# Binder variants against a CRAL-TRIO domain-containing protein

The target is a CRAL-TRIO domain-containing protein from Apocrita, possibly a single domain of it.

Target sequence: MKLGHTIEASKKKYPELTDDIINELREWAVKRGITQIPDEILALFAHSCYFNIESAKHCMHIYYKFRANVSEFFNNRDPKADYLQQSLKALQFVALPKPDSQGNCIIFHRLADYRSSKYILNDGIKLLQMSVDASLYYEGCTPGYIFLFDMKGVGLGHLTRLSITSIRKFFEYLQDGLPVRLKAIHVLNAVWFMDKVLALIKPFMKRELIDSLHLYTGDVTEIYKHIPKKCLPSDYGGELECLEKLHEEHCRKLENLRDYFLQEEFLFRNYSPLSTD

Starting minibinder sequence: SRVKELLKAIIRTQKQIDAIGDDEDKEKKQKLKEKRDELKVQFLEALFDPDNYKKFMAKMDPSLDEDTKLAEVFELLRNNKIEELYDVLFKNR

A model of the two together, with the target as the first chain:
């Protein structure tokens, strides 16, 4: 399996990525039935865990456990399938093409169709995770990741469609299994009932994640303190293309990775944790 | 109260949905599901009125924190267990 980046480039950026660390993670994975992981993927776990081997092994455990067992997020990740194409009409996702001044990659999401009847939470989570995976495919080890959400159009109807079980799984994976250095979550146009939304999600958030969550109810320009305009779509006063065009380009990137998503799904189905995991 | 009357309306609408078999009038069943979903929005709007919210959260099990109480309301609402939800909010425990 080839990625859109090389292990040599990652080792040049992060000299701590030694063959010893990568080989130890590979050995850990082989014992658990995951035998065909590229060095580029193993490096993500080492790097995201700041080269702490035991933390990286735990991250791999959660990563593969979820991919093997949480089918609503990780199975049938065919970007051309009708069900995902329908949700891509209602939801917009972009891996923004320019990182911030610190080199952080930015993953953006908003509603395109405000009707709550078109909102399918698990498809949205799946598409968000596919968007992060696509970014990791091309970028590899980065200084960090930022999530940028726009709640415009979100109403009580969307809130009635939430699944507590899906929210719990999403936050567990995001915090413990996603091989990124998560820097911040920014939420534009926070809704008037946001305190109720927070009450539902905070029980599943560690303190570090709560501290990284930033909510905005006012002028969109408040985000410029954290994300430069050169990294933002024109819809938000930025210098990039409009969000719809960026989303269309992102959808083509997902479609180009169809074989990667389907092949990866086959590879992680053999995950067999040990009793010590 | 408005919260109480909305829950009663959801219960009646769910009974109408349940009375239509899966192979019967699918368009009518879908329109009733849409009505139920609109009533759920009205219920949450009424519940989240500041005067109502504190009152109804206080009526729930006092051993639970507010986050757990709210999660229970949403799970019962999402799963269409509206009679259970009515009991939680209006029946003394």
């Amino acid at each position: 399996m080839k990625l859109g980046h090389t292990i040599e480039a990652s080792k040049k950026k992060y000299p701590e990525l030694t063959d010893d660390i990568i080989n130890e993670l590979r050995e850990w994975a082989v014992k658990r039935g995951i035998t065909q992981i590229p060095d580029e993927i193993l490096a993500l776990f080492a790097h995201s865990c700041y080269f702490n081997i035991e933390s990286a092994k735990h991250c791999m455990h959660i990563y593969y456990k979820f991919r093997a067992n949480v089918s609503e997020f990780f199975n049938n990740r065919d970007p051309k399938a009708d069900y995902l194409q329908q949700s891509l009409k209602a939801l917009q996702f972009v891996a923004l093409p320019k990182p911030d001044s610190q080199g952080n990659c930015i993953i953006f999401h908003r509603l395109a169709d405000y009707r709550s009847s078109k909102y399918i939470l698990n498809d949205g989570i799946k598409l968000l995770q596919m968007s992060v995976d696509a970014s990791l495919y091309y970028e590899g080890c980065t200084p960090g990741y930022i999530f940028l959400f726009d709640m415009k159009g979100v109403g009580l109807g969307h809130l009635t469609r939430l699944s507590i079980t899906s929210i719990r799984k999403f936050f567990e994976y995001l915090q413990d299994g996603l091989p990124v250095r998560l820097k911040a979550i920014h939420v534009l146009n926070a809704v008037w009932f946001m305190d109720k939304v927070l009450a539902l999600i905070k029980p599943f958030m560690k303190r570090e994640l709560i501290d990284s969550l930033h909510l905005y109810t006012g002028d969109v320009t408040e985000i410029y303190k954290h994300i430069p305009k050169k990294c933002l779509p024109s819809d938000y006063g930025g210098e990039l293309e409009c969000l719809e065009k960026l989303h269309e380009e992102h959808c083509r990137k997902l479609e180009n990775l169809r074989d990667y998503f389907l092949q990866e799904e086959f590879l992680f189905r053999n995950y067999s944790p040990l009793s010590t995991d | 109260s408005r919260v109480k009357e909305l829950l009663k309306a959801i219960i009646r609408t769910q009974k109408q949905i349940d009375a239509i078999g899966d192979d019967e009038d699918k368009e009518k069943k879908q329109k009733l599901k849409e009505k139920r979903d609109e009533l759920k929005v009205q219920f949450l709007e009424a519940l989240f009125d500041p005067d109502n919210y504190k009152k109804f959260m206080a009526k729930m099990d006092p051993s639970l924190d507010e986050d757990t109480k709210l999660a229970e309301v949403f799970e019962l609402l999402r799963n269409n267990k509206i009679e259970e939800l009515y009991d939680v909010l209006f029946k003394n425990r």

Nothing here is measured in an experiment: all structures and binding effects are computational predictions.

1. What does L70I, in the binder's fourth helix, do to the starting design? The modelled interaction gets far weaker. L70 rests against the target's K196 and L200, whereas the variant has no reliably predicted placement. Isoleucine is as hydrophobic as leucine but branches nearer the backbone, so shape probably matters here. The starting design remains the template, the best design so far and the base for the next swap.

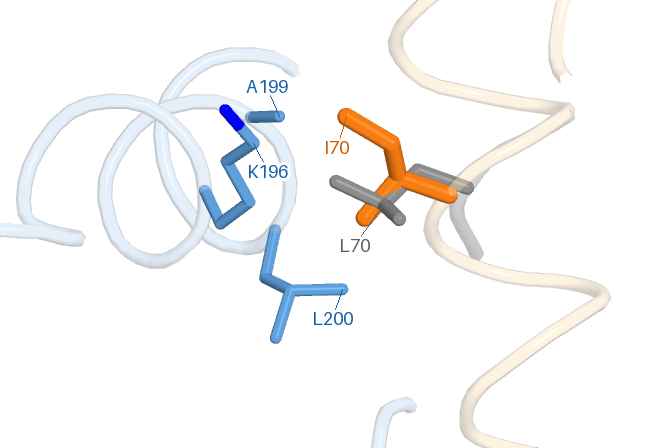
L70I is shown with the old side chain in gray, the new one in orange, and target residues K196, A199 and L200 in blue. Here and below, any dashes link polar atoms that lie close in one sampled model; a bond that most other predictions lack is treated as absent in the text.

2. How does V41F, in the binder's second helix, fare? It is strongly disfavored by the calculation, and the template keeps V41. Valine touches the target's L156, but with phenylalanine the model cannot settle on a bound arrangement. The ring may be too bulky for this spot, though there are no dependable new contacts to confirm that.

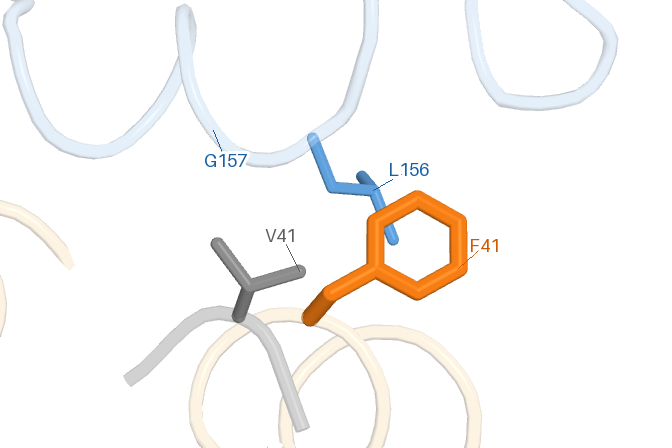
The V41F swap is shown beside target residues L156 and G157.

3. What follows from Y53N, in the binder's third helix? This variant comes out behind in the prediction and is set aside. Y53 lies against the target's K196, which the shorter asparagine only grazes. An aromatic ring can cover the hydrocarbon stretch of a lysine side chain, and losing that cover is a plausible cost.

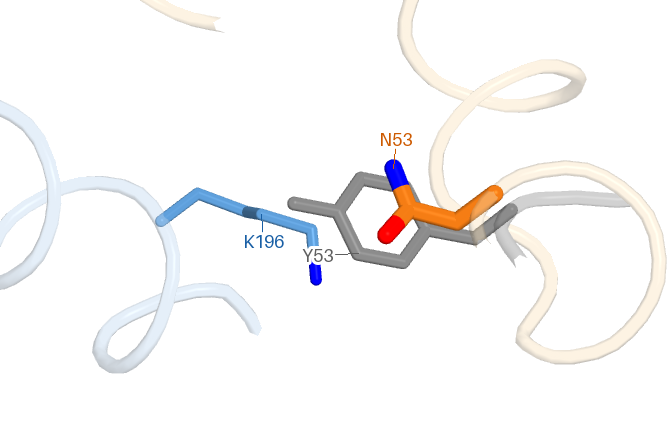
The Y53N swap is shown with target residue K196.

4. How does Y53I, at the same binder position, compare with the template? It is much less likely to bind, by the model, so Y53 stays. Where tyrosine meets the target's K196, isoleucine gives no trustworthy complex to inspect. Hydrophobic character alone seems a poor substitute for the reach and flat face of the ring.

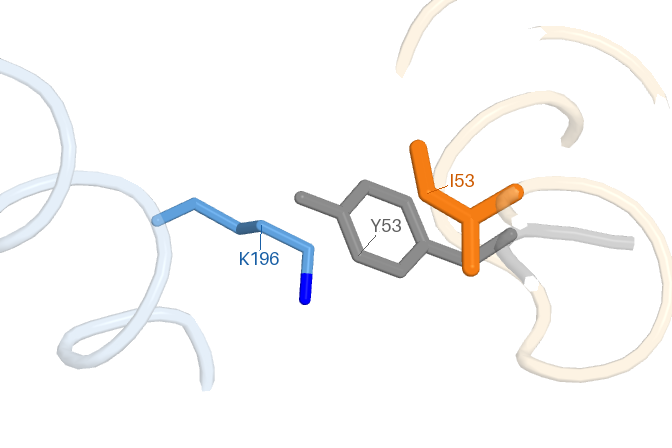
The Y53I swap appears next to target residue K196.

5. What is the effect of N79K, in the binder's fourth helix? The modelled interaction gets stronger, and this variant becomes the template. Neither the neutral asparagine nor the positive lysine keeps a consistent contact with the target, so the contacts do not explain the gain. Lysine generally suits a helix better than asparagine does, which might help indirectly.

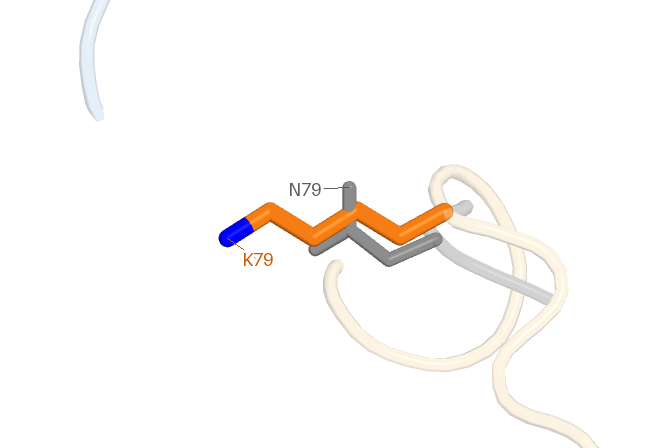
The N79K swap is shown with no target residue near enough to draw.

6. Where does E45D, in the binder's second helix, rank against this template? It comes out far behind in the prediction and is dropped. E45 leans on the target's L156, while aspartate only brushes the target's L156 and W192. Both side chains are negative, so the loss probably reflects the missing methylene group and the reach it provides.

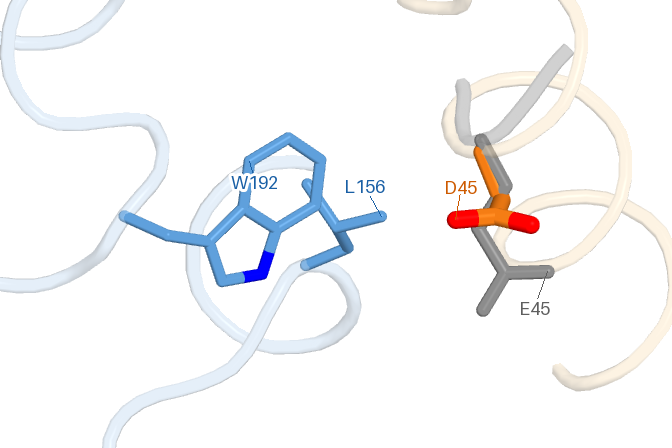
The E45D swap is shown with target residues L156 and W192.

7. What happens with L44D, also in the binder's second helix? The modelled interface deteriorates sharply, and the template is unchanged. L44 sits against the target's L156 and T160, but the aspartate variant cannot be placed with confidence. A short, charged side chain would likely give up that nonpolar packing and be costly to shield from water.

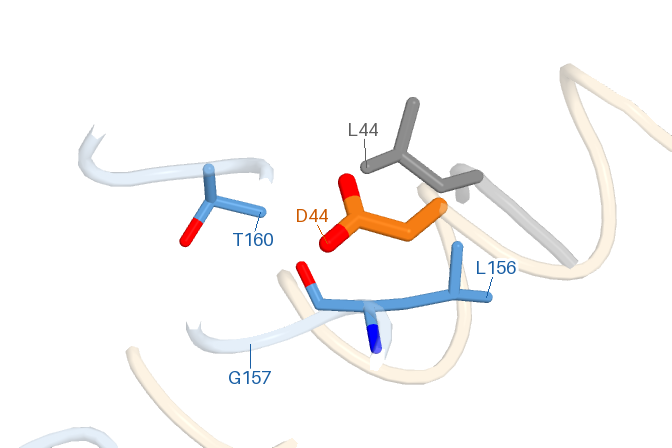
The L44D variant is laid onto the template's pose, with target residues L156, G157 and T160.

8. How does the binder's second helix take V41P? The prediction is about level, and the template retains valine. Proline preserves the contact with the target's L156 and adds its neighbor G157. Elsewhere, binder K40 gains contact with target T160, while binder R78 stops resting on target R161 and L162. Proline often disturbs helices, but its tolerance here, set beside V41F, suggests that compactness is what this position needs.

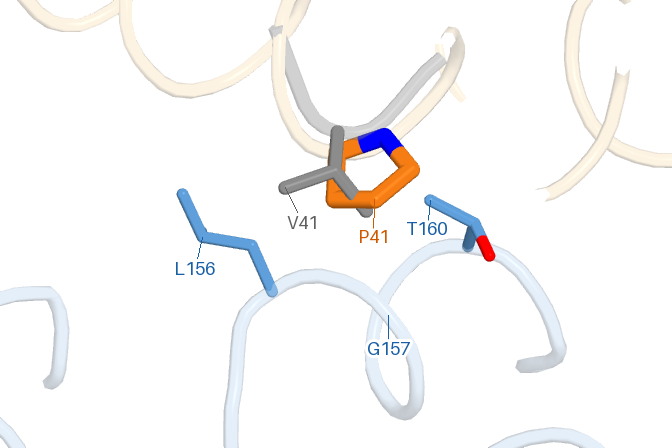
The V41P swap is shown with target residues L156, G157 and T160.

9. What comes of D67N, in the binder's fourth helix? It is favored by the calculation and joins N79K in the template. Aspartate and asparagine both lie against the target's A199 and P203, so the partners do not change. Those residues are nonpolar, and a neutral amide is probably easier to accommodate beside them than a negative charge of similar size.

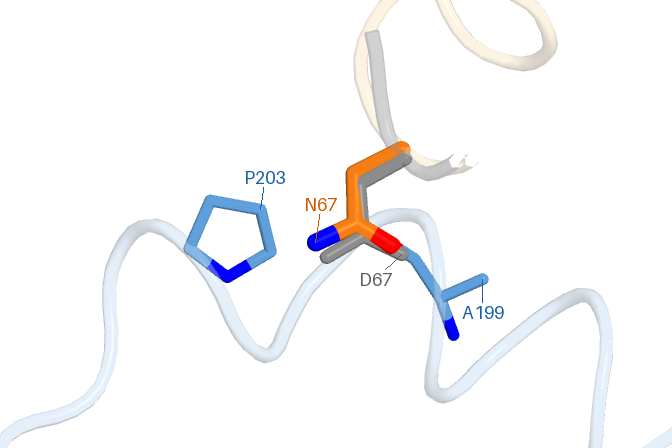
The D67N swap appears beside target residues A199 and P203.

10. What does Y53K do in the binder's third helix? The modelled interaction gets much weaker, and the swap is not kept. Instead of a ring resting on the target's K196, the binder now holds a positive charge close to that positive residue. Repulsion likely adds to the cost of removing tyrosine, a loss shared with the asparagine and isoleucine variants.

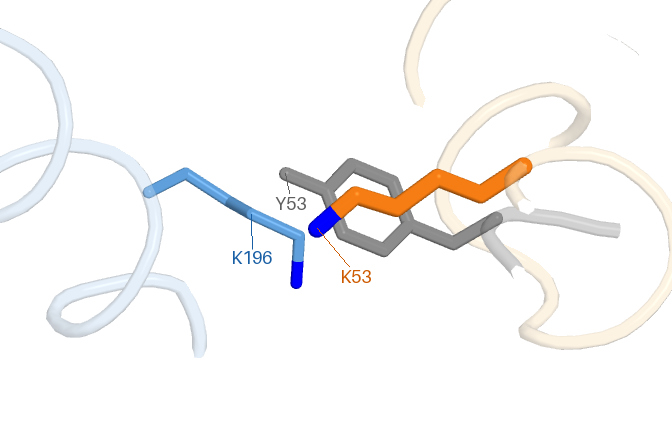
The Y53K swap is shown with target residue K196.

11. How does F48E, in the binder's second helix, turn out? The variant is far less likely to bind, by the model, so F48 remains. Phenylalanine nestles among the target's L156, L159, W192, F193 and K196, and with glutamate no convincing complex emerges. Although an acid could in principle pair with that lysine, the mostly aliphatic and aromatic patch appears to need a large nonpolar partner.

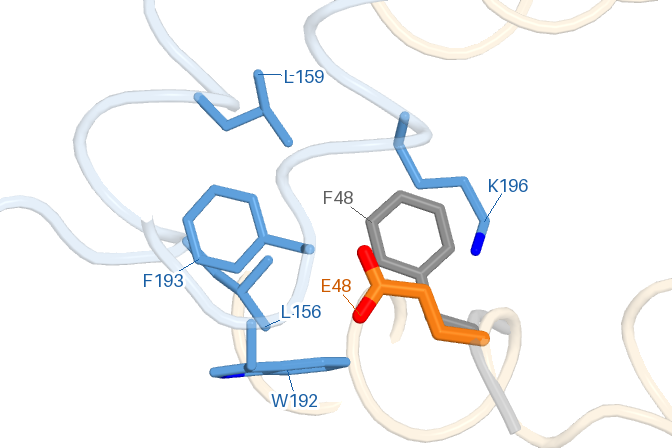
The F48E variant is laid onto the template's pose, with target residues L156, L159, W192, F193 and K196.

12. What does L70I do now that the binder carries D67N+N79K? It is again heavily disfavored by the calculation, and leucine stays. This time the contacts can be compared: isoleucine still meets the target's L200 but trades target K196 for A199, and binder F48 loses touch with target F193. The altered branching may therefore disturb packing beyond its own position.

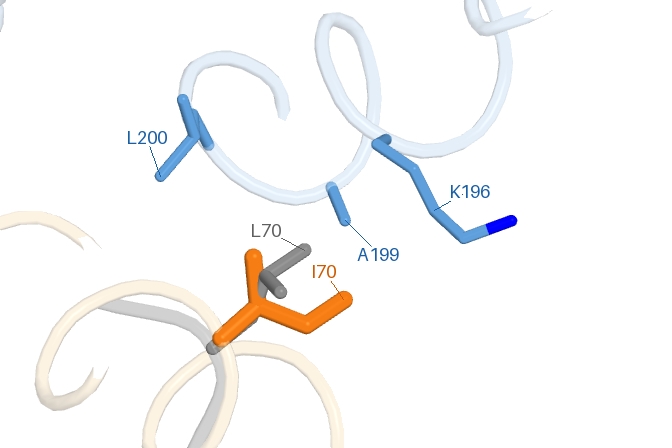
The L70I swap is shown among target residues K196, A199 and L200.

13. What results from F74M, in the binder's fourth helix? The modelled interface improves, and the swap enters the template. Methionine touches the same target residues as phenylalanine, L159 and L200, while binder R78 loses its hydrogen bond to the backbone of target L162. These contacts alone do not account for the gain, but a flexible chain may fit against the two leucines more comfortably than a rigid ring.

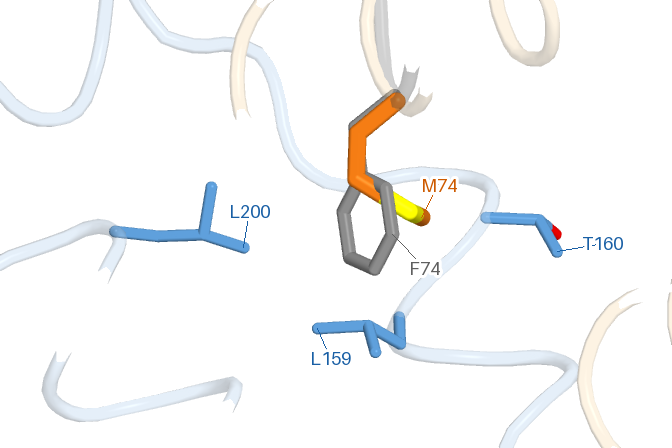
The F74M swap is shown with target residues L159, T160 and L200.

14. How does A71M, in the same binder helix, compare? The modelled interaction is essentially unchanged, so A71 is retained. Alanine touches the target's I164, and methionine extends that contact to the target's L200, P203 and F204. Binder N67 also gains a hydrogen bond to the backbone of target A199. The added contacts bring no clear predicted benefit, perhaps because holding a long side chain in place has its own cost.

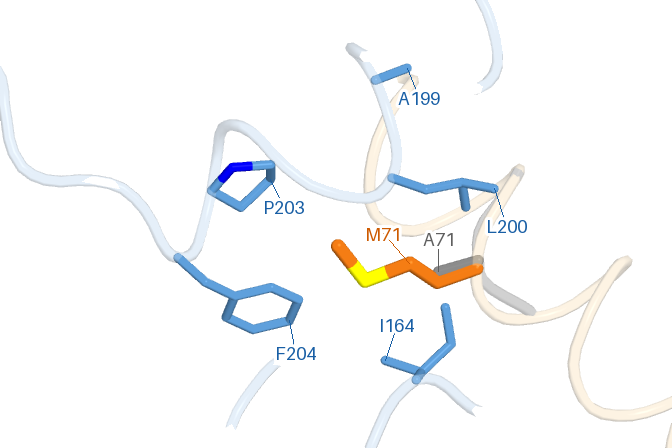
The A71M swap appears with target residues I164, A199, L200, P203 and F204.

15. What is the effect of K81G, in a loop of the binder? It roughly ties with the template in the prediction and is not carried forward. Neither lysine nor glycine engages the target in a lasting way, which fits the outcome. Binder R78 recovers its hydrogen bond to the backbone of target L162, without an evident advantage.

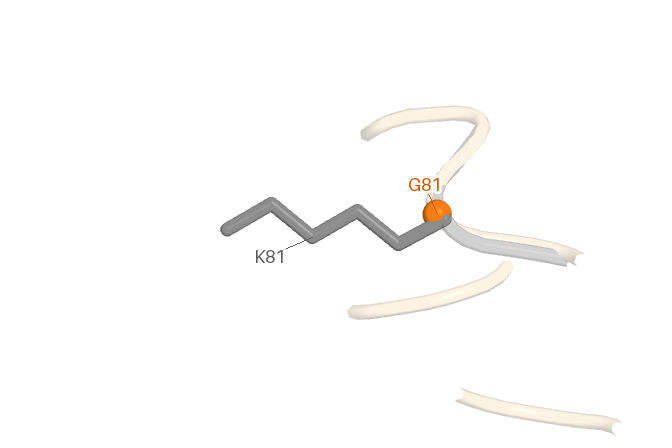
The K81G swap is shown with no target residue close enough to include.

16. Where does M74I, in the binder's fourth helix, rank? It is about as likely to bind as the template, by the model, and M74 stays. Isoleucine keeps the contacts with the target's L159 and L200. Binder L44 now also reaches target L159, and binder R78 regains its hydrogen bond to the backbone of target L162. Unlike binder position 70, this site seems to accept branching near the backbone.

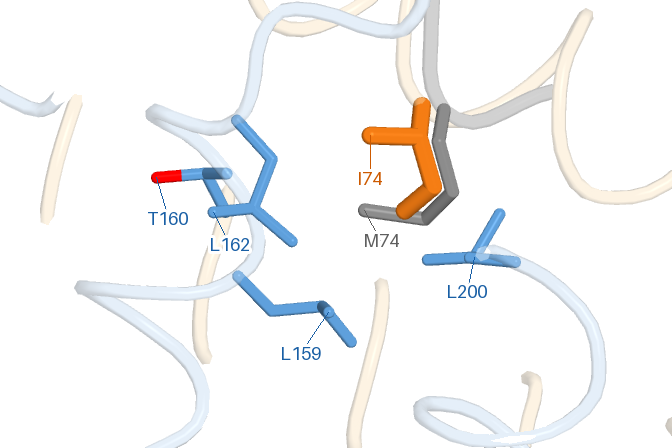
The M74I swap is shown with target residues L159, T160, L162 and L200.

The best design overall carries D67N+F74M+N79K and comes out far ahead of the start in the prediction, with a confidently modelled interface.

Final sequence: SRVKELLKAIIRTQKQIDAIGDDEDKEKKQKLKEKRDELKVQFLEALFDPDNYKKFMAKMDPSLDENTKLAEVMELLRKNKIEELYDVLFKNR

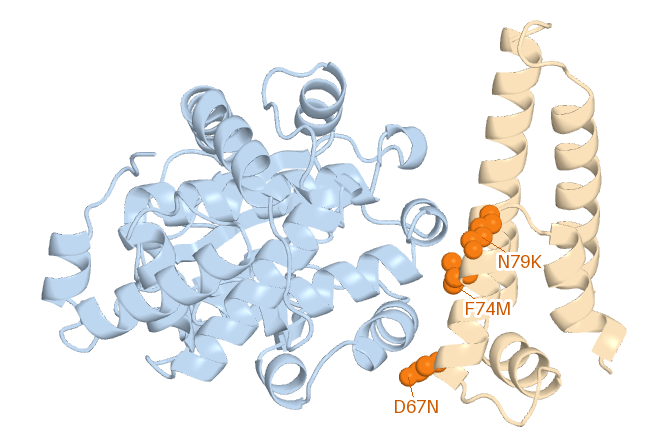
The whole final complex is shown with the target in pale blue, the binder in pale orange, and the side chains that differ from the start as orange spheres.

Against this target, the predictions favor a binder that covers a largely nonpolar surface with side chains of well-matched shape. On the binder's second helix, that means aromatic F48 against the target patch around L159, W192 and F193. The target's L156 is also met by hydrophobic L44, the full length of E45, and a compact valine or proline at binder position 41. Binder D37 forms a salt bridge with target R161 in the final model, though no swap tests its value. From the third helix, the binder's Y53 is preferred against target K196 over every replacement tried.

On the binder's fourth helix, the calculation favors leucine at 70 against target K196 and L200, methionine or isoleucine at 74 against target L159 and L200, and neutral asparagine at 67 beside target A199 and P203. Alanine is enough at binder position 71, and lysine is preferred to asparagine at 79 despite having no stable target contact. Binder E75 hydrogen-bonds to the backbone of target I164, another untested contact, while the bond from binder R78 to target L162 appears dispensable.

In the binder, the predictions argue against acids at 44 and 48, a bulky ring at 41, a shortened side chain at 45, isoleucine at 70, and asparagine, isoleucine or lysine at 53. They also suggest that extra contacts alone need not strengthen the modelled interaction.